User: The target is the DUF6593 domain-containing protein from Serendipita vermifera MAFF 305830.

Target sequence: MSSIRLYFSNGSLCNTTISCDSLGIHYTVSKKSFTSPTVLTRWDSETNTNVFVGEFDRRPFKTHRIRIGEDGEWQVLTEFLHKGHGGALSKARSFEANNGIQYRWKMRNLTFVLTSAAEGDQEALIVYHQNAFSKEPSYLEVLNSSVISGLNNILLTFLIMEKKRRED

Starting minibinder: ELNLNADDDDFDDDDEDLDPDARFRRFYERFLRRADVDFRELIESMRFNGASDAEIRRFVREFRREFDEELRRLIRLFRDR

Co-folded model of the target and the binder:
């Protein structure tokens, strides 16, 4: 089965787009300043409007927070994007996507891979390809189309995971 | 609310054994790395979108102001401990 690619328009995670034209998928990432939150929006072709997906605030030395949905309230980031039990030194994080499915980001071969959070599940559902030394854009390779229904929260959490990696 | 441990509890257990001056230097270094990444990525996106040199200079002044304000907050947190 062929894979789907979600392309980043540039190398920045602060002001970029994430898209797959053939599927009509288009997200925008924006951040205005050092202290402002990072905001994710999605183009909704049925209404011809941009829809708020979520935002996160990772200001230095404050409890990090995330807000999901226009009517959502701010919540503690680690309560949403959490370590599992037993993985104290693991950099992997799990979350519930907007489709109700539990997923996990984890580092594999120096890049992030999304898997199901189900116990023992190692199947890669998404792989990030950072093309730092190539003319080709960076992209998320979607290996299982089931994740498309959960992309809102998957992309929001990816931005957090990859931003933390770049700060290390 | 300010939380010295919010950023770092996931990645580095060694800080718990450091004396206060070494602990401050580690937090300061992490603060610098985060600011550097944000600065580079914000500037990169401004250039990608065609920002002028004047617009970039204005952004740099504002970024420095925000950086200085956050640094003062860090220093106060360490003095209050």
């Amino acid at each position: 089965m062929s894979s789907i690619r979600l392309y980043f328009s540039n190398g920045s995670l602060c002001n970029t787009t994430i898209s797959c034209d053939s599927l009509g998928i288009h997200y925008t990432v924006s951040k205005k300043s050092f202290t402002s939150p990072t905001v994710l929006t999605r183009w909704d072709s049925e209404t011809n409007t941009n829809v708020f997906v979520g935002e996160f605030d990772r200001r230095p030395f404050k409890t990090h927070r995330i807000r999901i949905g226009e009517d959502g309230e701010w919540q503690v980031l680690t309560e949403f994007l959490h370590k599992g039990h037993g993985g104290a030194l693991s950099k992997a994080r799990s979350f519930e996507a907007n489709n109700g499915i539990q997923y996990r980001w984890k580092m594999r071969n120096l890049t992030f891979v999304l898997t199901s959070a189900a116990e023992g599940d190692q199947e890669a559902l998404i792989v990030y390809h950072q093309n730092a030394f190539s003319k080709e854009p960076s992209y998320l390779e979607v290996l299982n189309s089931s994740v498309i229904s959960g992309l809102n929260n998957i992309l929001l959490t990816f931005l957090i995971m990859e931003k933390k990696r770049r700060e290390d | 609310e300010l939380n010295l441990n919010a950023d770092d509890d996931d990645f580095d257990d060694d800080d718990e054994d450091l004396d206060p001056d070494a602990r401050f230097r580690r937090f300061y270094e992490r603060f610098l790395r985060r600011a550097d990444v944000d600065f580079r990525e914000l500037i990169e996106s401004m250039r990608f979108n065609g920002a002028s040199d004047a617009e970039i200079r204005r952004f740099v002044r504002e970024f420095r102001r925000e950086f200085d304000e956050e640094l003062r907050r860090l220093i106060r947190l360490f003095r209050d401990r």

Model: All structures and outcomes here are a model's predictions, plausible but never measured.

User: The first step is E41D, in binder helix 1. Glu41 contacts target Ser12, Leu13 and Cys14 and forms salt bridges with Lys163 and Arg166. Is the mutation predicted to strengthen or weaken binding?

Model: Neither; predicted binding stays about the same, so the starting design remains the parent. The shorter Asp41 loses the salt bridges but keeps its contacts with the target's Ser12 to Cys14 loop, which may matter more.

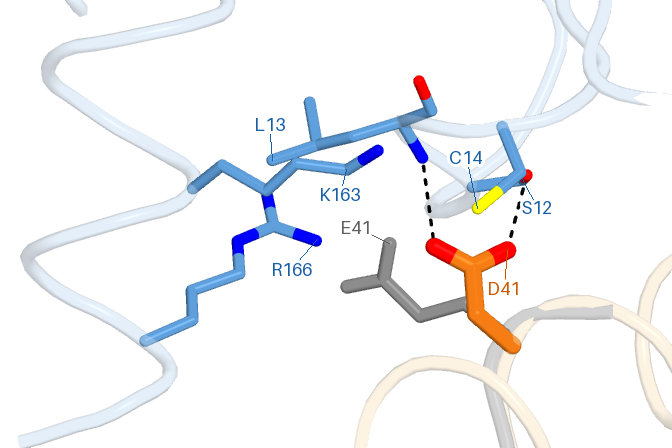
E41D beside target Ser12, Leu13, Cys14, Lys163 and Arg166, with the old side chain gray, the new one orange and target residues blue. In every panel, a dashed line is a polar contact in that particular model; the discussion ignores those that don't recur across predictions.

User: In L2K/A35N/F59A, Leu2 rests on target Lys62, Ala35 sits against Phe34, and Phe59 grazes Lys32. Does this compromise predicted binding relative to the parent?

Model: Yes, severely, and no reliable complex emerges. Lys2 might repel target Lys62, Asn35 might crowd Phe34, or losing Phe59 might loosen the binder's core.

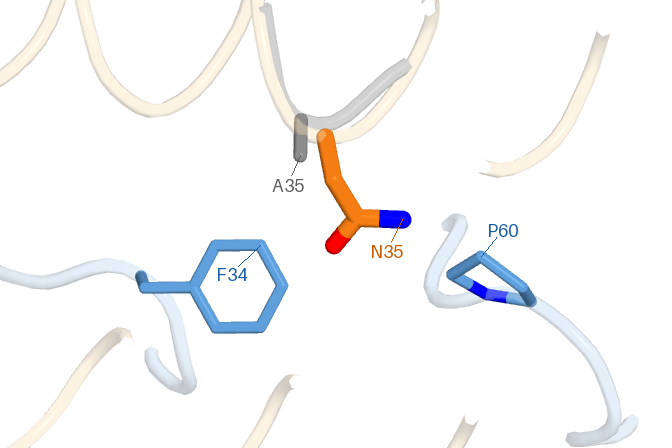
A35N with target Phe34 and Pro60.

User: R73I replaces an arginine in helix 2 that has no lasting target contact. Does it compromise recognition?

Model: No, predicted recognition improves, and this variant becomes the parent. Ile73 makes no lasting contact either, so the contacts don't explain the gain.

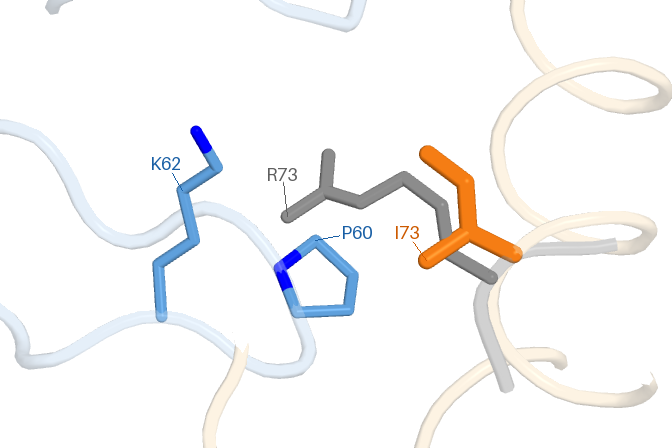
R73I with target Pro60 and Lys62.

User: Next is L42M/F63R/E66R. Leu42 lies against target Cys14, Lys31 and Ser33, Phe63 against Phe34, and Glu66 hydrogen-bonds to Ser33, Phe34 and Thr35. What is the predicted consequence?

Model: Decline. It is steep, and the model cannot place the binder with confidence. Arginines probably suit neither the ring of target Phe34 nor the hydrogen-bond donors around it, though no mutation is isolated.

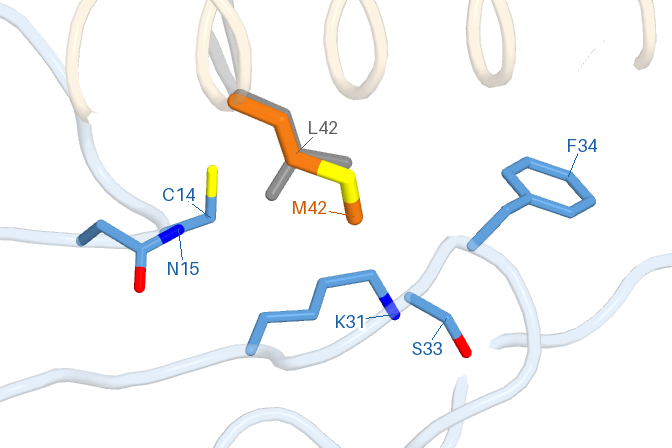
L42M with target Cys14, Lys31, Ser33 and Phe34.

User: F27Y/E66P/E70Q alters Phe27, which touches target Phe61, along with Glu66 and Glu70, both against target Phe34 and Thr35. How would you characterise the predicted outcome?

Model: Heavily impaired binding, with no dependable pose. Pro66 is a plausible cause, since proline disrupts helices and cannot replace the glutamate's hydrogen bonds.

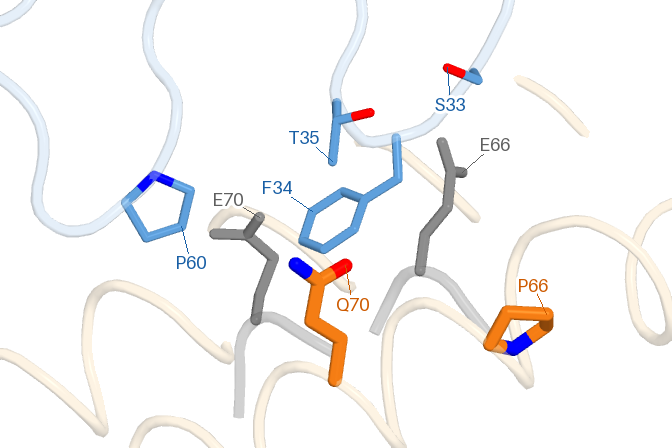
E66P and E70Q laid onto the earlier design's pose, with target Ser33, Phe34, Thr35 and Pro60.

User: In D10E/E41K/E70D, Asp10 pairs with target Lys164, Glu41 with Arg166, and Glu70 leans on Phe34 and Thr35. Is binding expected to strengthen or weaken?

Model: It is expected to weaken greatly, and the binder's placement becomes uncertain. Lys41 would bring positive charge toward target Lys163 and Arg166, a likely repulsion, although the other mutations may contribute.

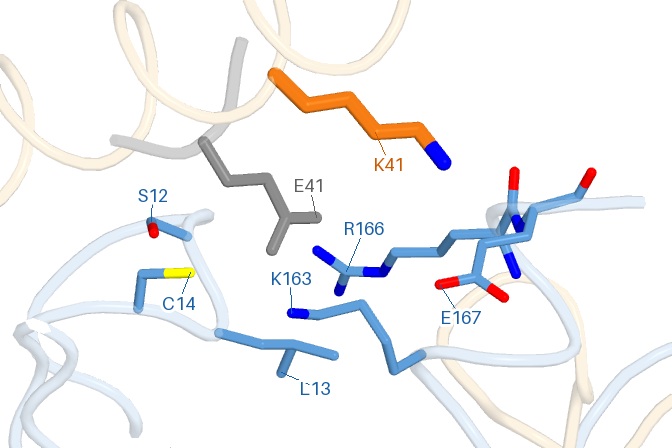
E41K laid onto the earlier design's pose, with target Ser12, Cys14, Lys163 and Arg166.

User: L42Q changes the helix 1 leucine that meets target Cys14, Lys31 and Ser33. Does it compromise binding relative to the parent?

Model: No, it is predicted to match the parent, which stays. Gln42 touches only Cys14, and binder Asp38 loses its salt bridge to target Lys163. This fairly polar patch apparently doesn't require leucine.

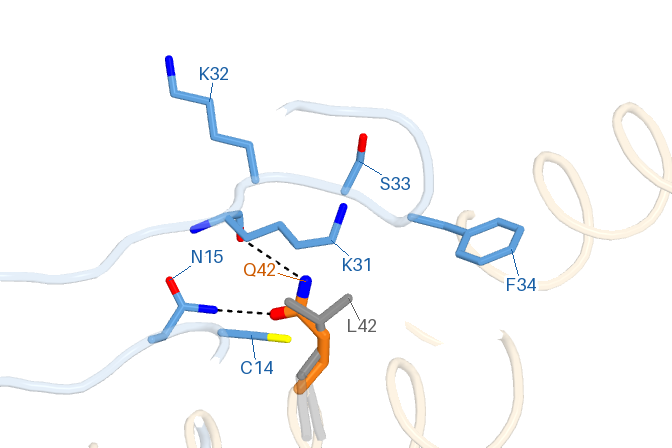
L42Q with target Cys14, Lys31 and Ser33.

User: With F31S/D38L/E70R, Phe31 nestles among target Phe34, Pro60 and Phe61, Asp38 pairs with Lys163, and Glu70 meets Phe34 and Thr35. Is recognition compromised?

Model: Yes, predicted recognition suffers badly, and no trustworthy pose remains. Serine would leave a gap at the hydrophobic patch, Leu38 cannot form a salt bridge, and Arg70 adds charge near the rings. Any of these could be responsible.

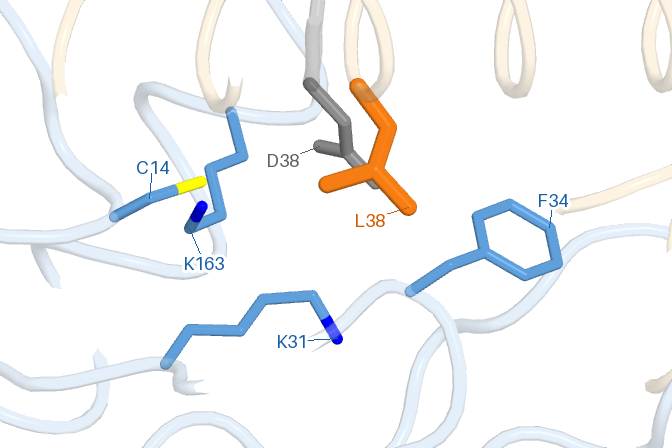
D38L with target Cys14, Lys31, Phe34 and Lys163.

User: A6S/F11R/F67W involves Ala6, a loop residue against target Phe61 and Lys62; Phe11, with no stable contact; and Phe67, which brushes target Phe34. A verdict on the predicted effect?

Model: Decline. Ser6 adds hydrogen bonds to the backbone of target Phe61 and Lys62, Arg11 skims Lys83, and Trp67 still only brushes Phe34. Binder Arg34 loses its hydrogen bond to target Arg58, but the contacts give no clear cause.

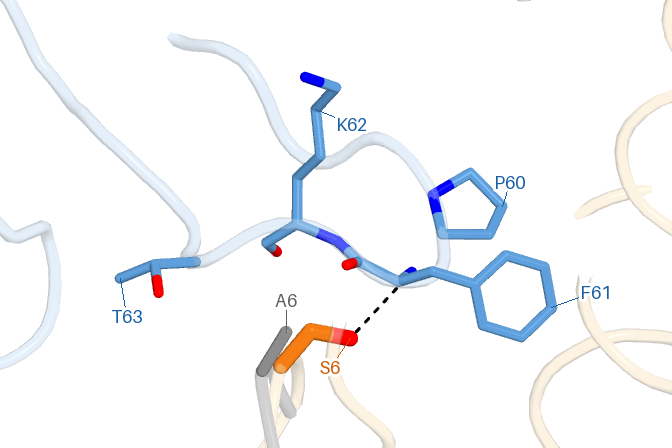
A6S with target Pro60, Phe61, Lys62 and Thr63.

User: In F11Y/R34D/E44R, Phe11 lacks a regular partner, Arg34 bonds to the backbone of target Arg58 and pairs with Glu167, and Glu44 touches Gly11. What is the predicted binding outcome?

Model: Greatly impaired binding, without a credible pose. Asp34 would face target Glu167 with like charge, which may explain part of the loss.

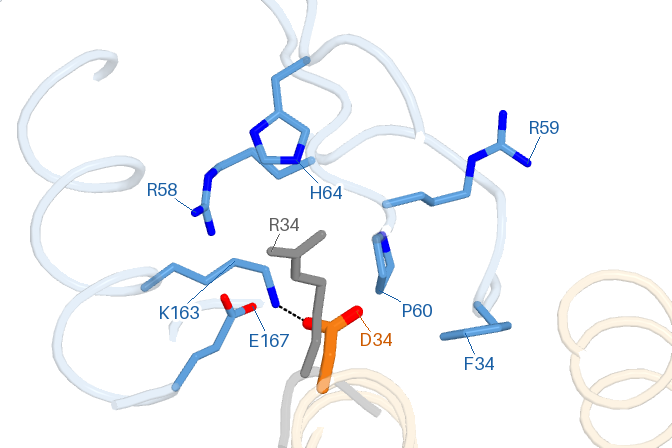
R34D with target Arg58, Pro60 and Glu167.

User: F63H swaps the helix 2 ring that lies against target Phe34. Stronger or weaker in the prediction?

Model: Much weaker, with no convincing docked arrangement. This mutation acts alone, so position 63 matters. Histidine is smaller and more polar, and probably serves worse both against target Phe34 and between the binder's helices.

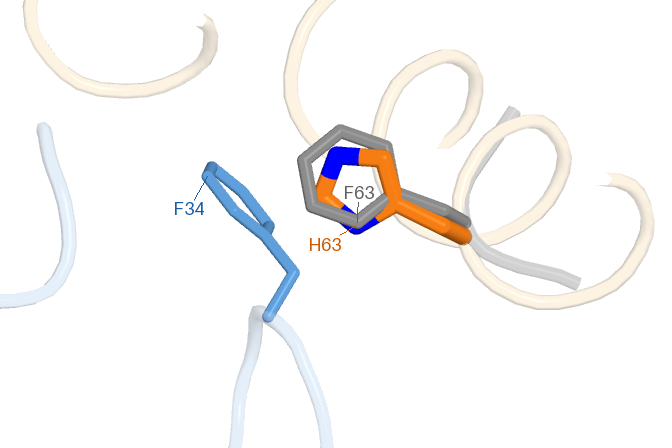
F63H with target Phe34.

User: R33Y/F48T/F63L changes Arg33, which bonds to the backbone of target Glu167, Phe48, which covers Asn10, and Phe63, beside Phe34. Does it compromise binding relative to the parent?

Model: Yes, predicted binding falls sharply. Tyr33 lies on target Glu167 and Asp168 without the hydrogen bond, Thr48 hardly reaches Asn10, and Leu63 touches Ser33 and Phe34. Position 63 may need phenylalanine specifically, but the other losses confound that reading.

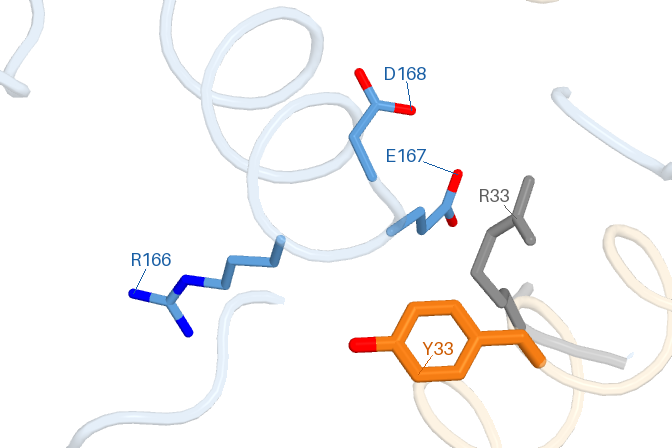
R33Y with target Arg166, Glu167 and Asp168.

User: In L2A/R34S/F67W, Leu2 contacts target Lys62, Arg34 links Arg58 and Glu167, and Phe67 just reaches Phe34. Is recognition compromised?

Model: Yes, predicted recognition is poorer. Ala2 only grazes target Phe61, and Ser34 hydrogen-bonds to Glu167 but gives up the salt bridge and the bond to Arg58. The smaller side chains may be the cost, though Trp67, again scarcely touching target Phe34, also appeared in an earlier decline.

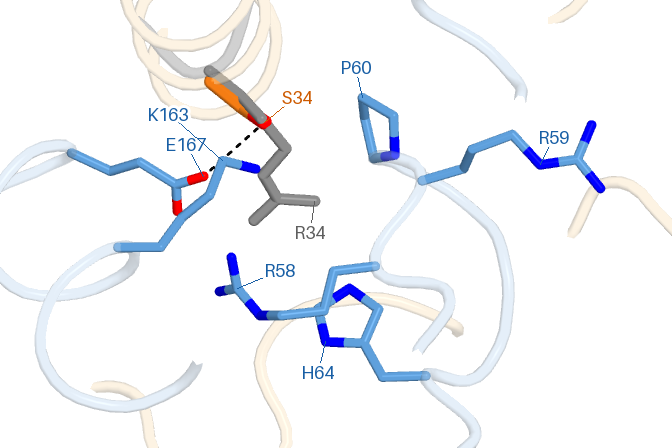
R34S with target Arg58, Pro60 and Glu167.

User: D7S changes a loop aspartate that hydrogen-bonds to target His64. What effect on binding is expected?

Model: None. The parent is kept. Ser7 barely reaches His64, while binder Phe11 settles against target Arg93 and Lys164. The hydrogen bond seems dispensable, or the new packing offsets it.

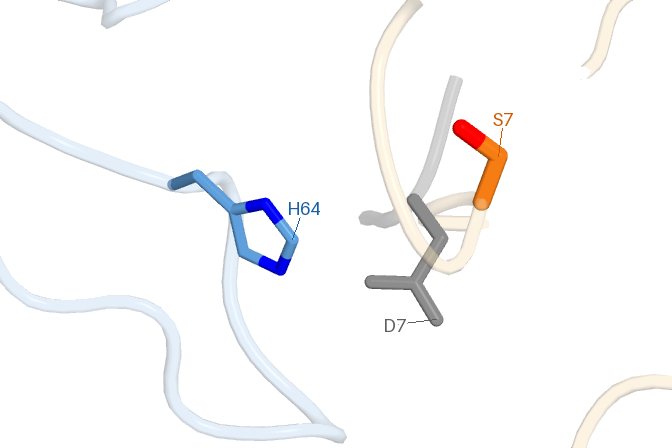
D7S with target His64.

User: R30K is in helix 1, where Arg30 has no persistent target contact. How would you characterise the prediction?

Model: Essentially unchanged binding, so the parent stays. Lys30 keeps the charge and likewise makes no steady contact, which probably explains the tolerance.

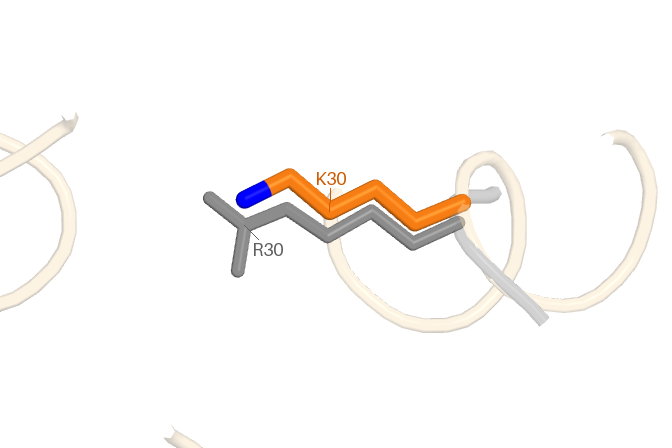
R30K, with no target residue close enough to draw.

User: L74M alters a helix 2 leucine resting on target Phe61. Is it predicted to strengthen or weaken binding?

Model: Neither; predicted binding holds about level, and Leu74 is retained. Met74 also rests on Phe61, so a similarly sized hydrophobic side chain seems to suffice.

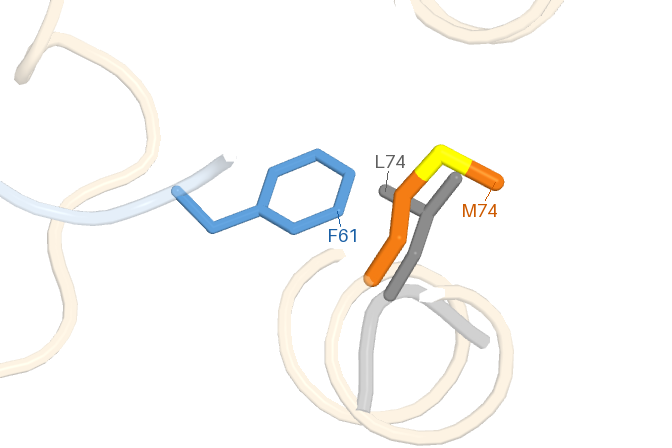
L74M with target Phe61.

User: E41T replaces the glutamate that holds target Ser12, Leu13 and Cys14 and pairs with Arg166. Does it compromise binding relative to the parent?

Model: Yes, the predicted loss is large, and the pose is unresolved. Aspartate was tolerated without the salt bridges, so their loss is an unlikely explanation by itself. The site probably wants a carboxylate by the target loop, and threonine's branching may also strain the helix.

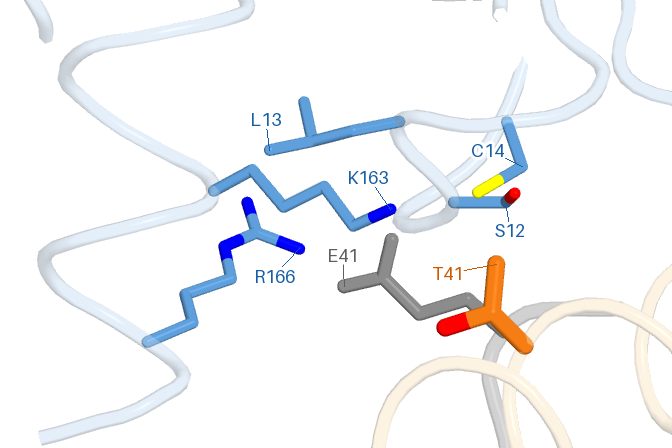
E41T with target Ser12, Leu13, Cys14, Lys163 and Arg166.

User: In L2Y/F31L/E70L, Leu2 touches target Lys62, Phe31 meets Phe34, Pro60 and Phe61, and Glu70 lies by Phe34 and Thr35. Does this compromise recognition?

Model: No, predicted recognition improves, and all three mutations are carried forward. Tyr2 spans target Phe61 and Lys62, Leu31 keeps the same partners, and Leu70 trades Thr35 for Pro60 and Phe61 while keeping Phe34. Binder Leu4 also joins in at Phe61. Fuller burial of this hydrophobic patch is the likely reason, though no single mutation can take the credit.

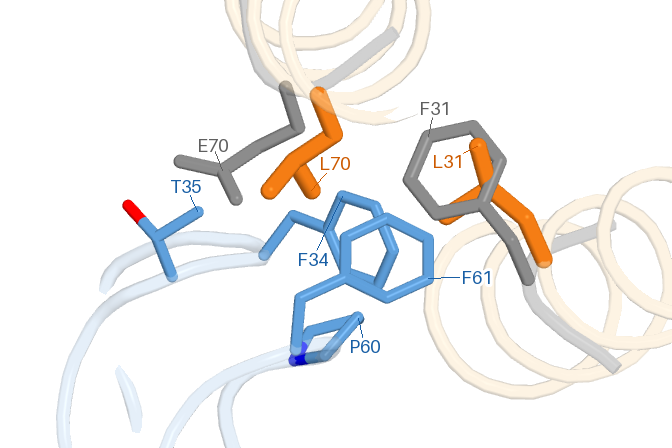
E70L and F31L with target Phe34, Thr35, Pro60 and Phe61.

User: Which design is best overall?

Model: The one carrying L2Y/F31L/E70L/R73I. It has a confidently modelled interface and is predicted to bind far better than the start.

Final sequence: EYNLNADDDDFDDDDEDLDPDARFRRFYERLLRRADVDFRELIESMRFNGASDAEIRRFVREFRREFDELLRILIRLFRDR

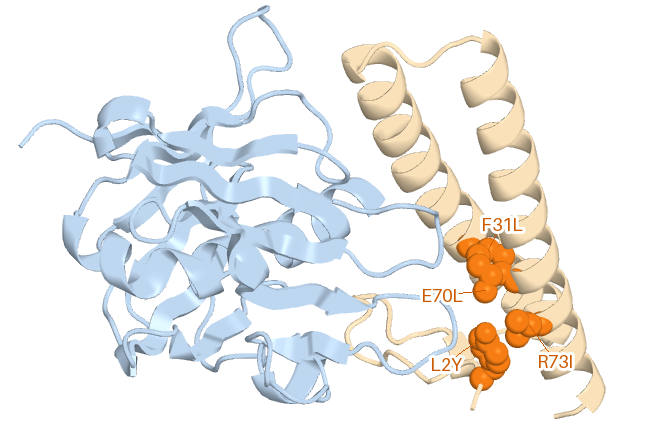
The final complex, with the target pale blue, the binder pale orange and side chains that differ from the start as orange spheres.

User: What does this target want from a binder?

Model: The predictions favor hydrophobic cover over target Phe34, Pro60 and Phe61, supplied by binder Tyr2, Leu31, Phe63, Leu70 and leucine or methionine at 74. They also favor an acidic residue at binder position 41, beside the target's Ser12 to Cys14 loop and near Lys163 and Arg166.

With evidence only from combined mutations, they support keeping binder Arg33 and Arg34 facing target Glu167, Asp38 facing Lys163, and Glu66 bonding to the Ser33 to Thr35 loop. Binder positions 7, 30 and 42 tolerate the substitutions tried, and isoleucine beats arginine at 73 for reasons unclear.

The clearest things to avoid are histidine at 63 and threonine at 41. Charge reversals at 34, 41 or 66, proline at 66 and serine at 31 also look unfavorable, though each came with other changes.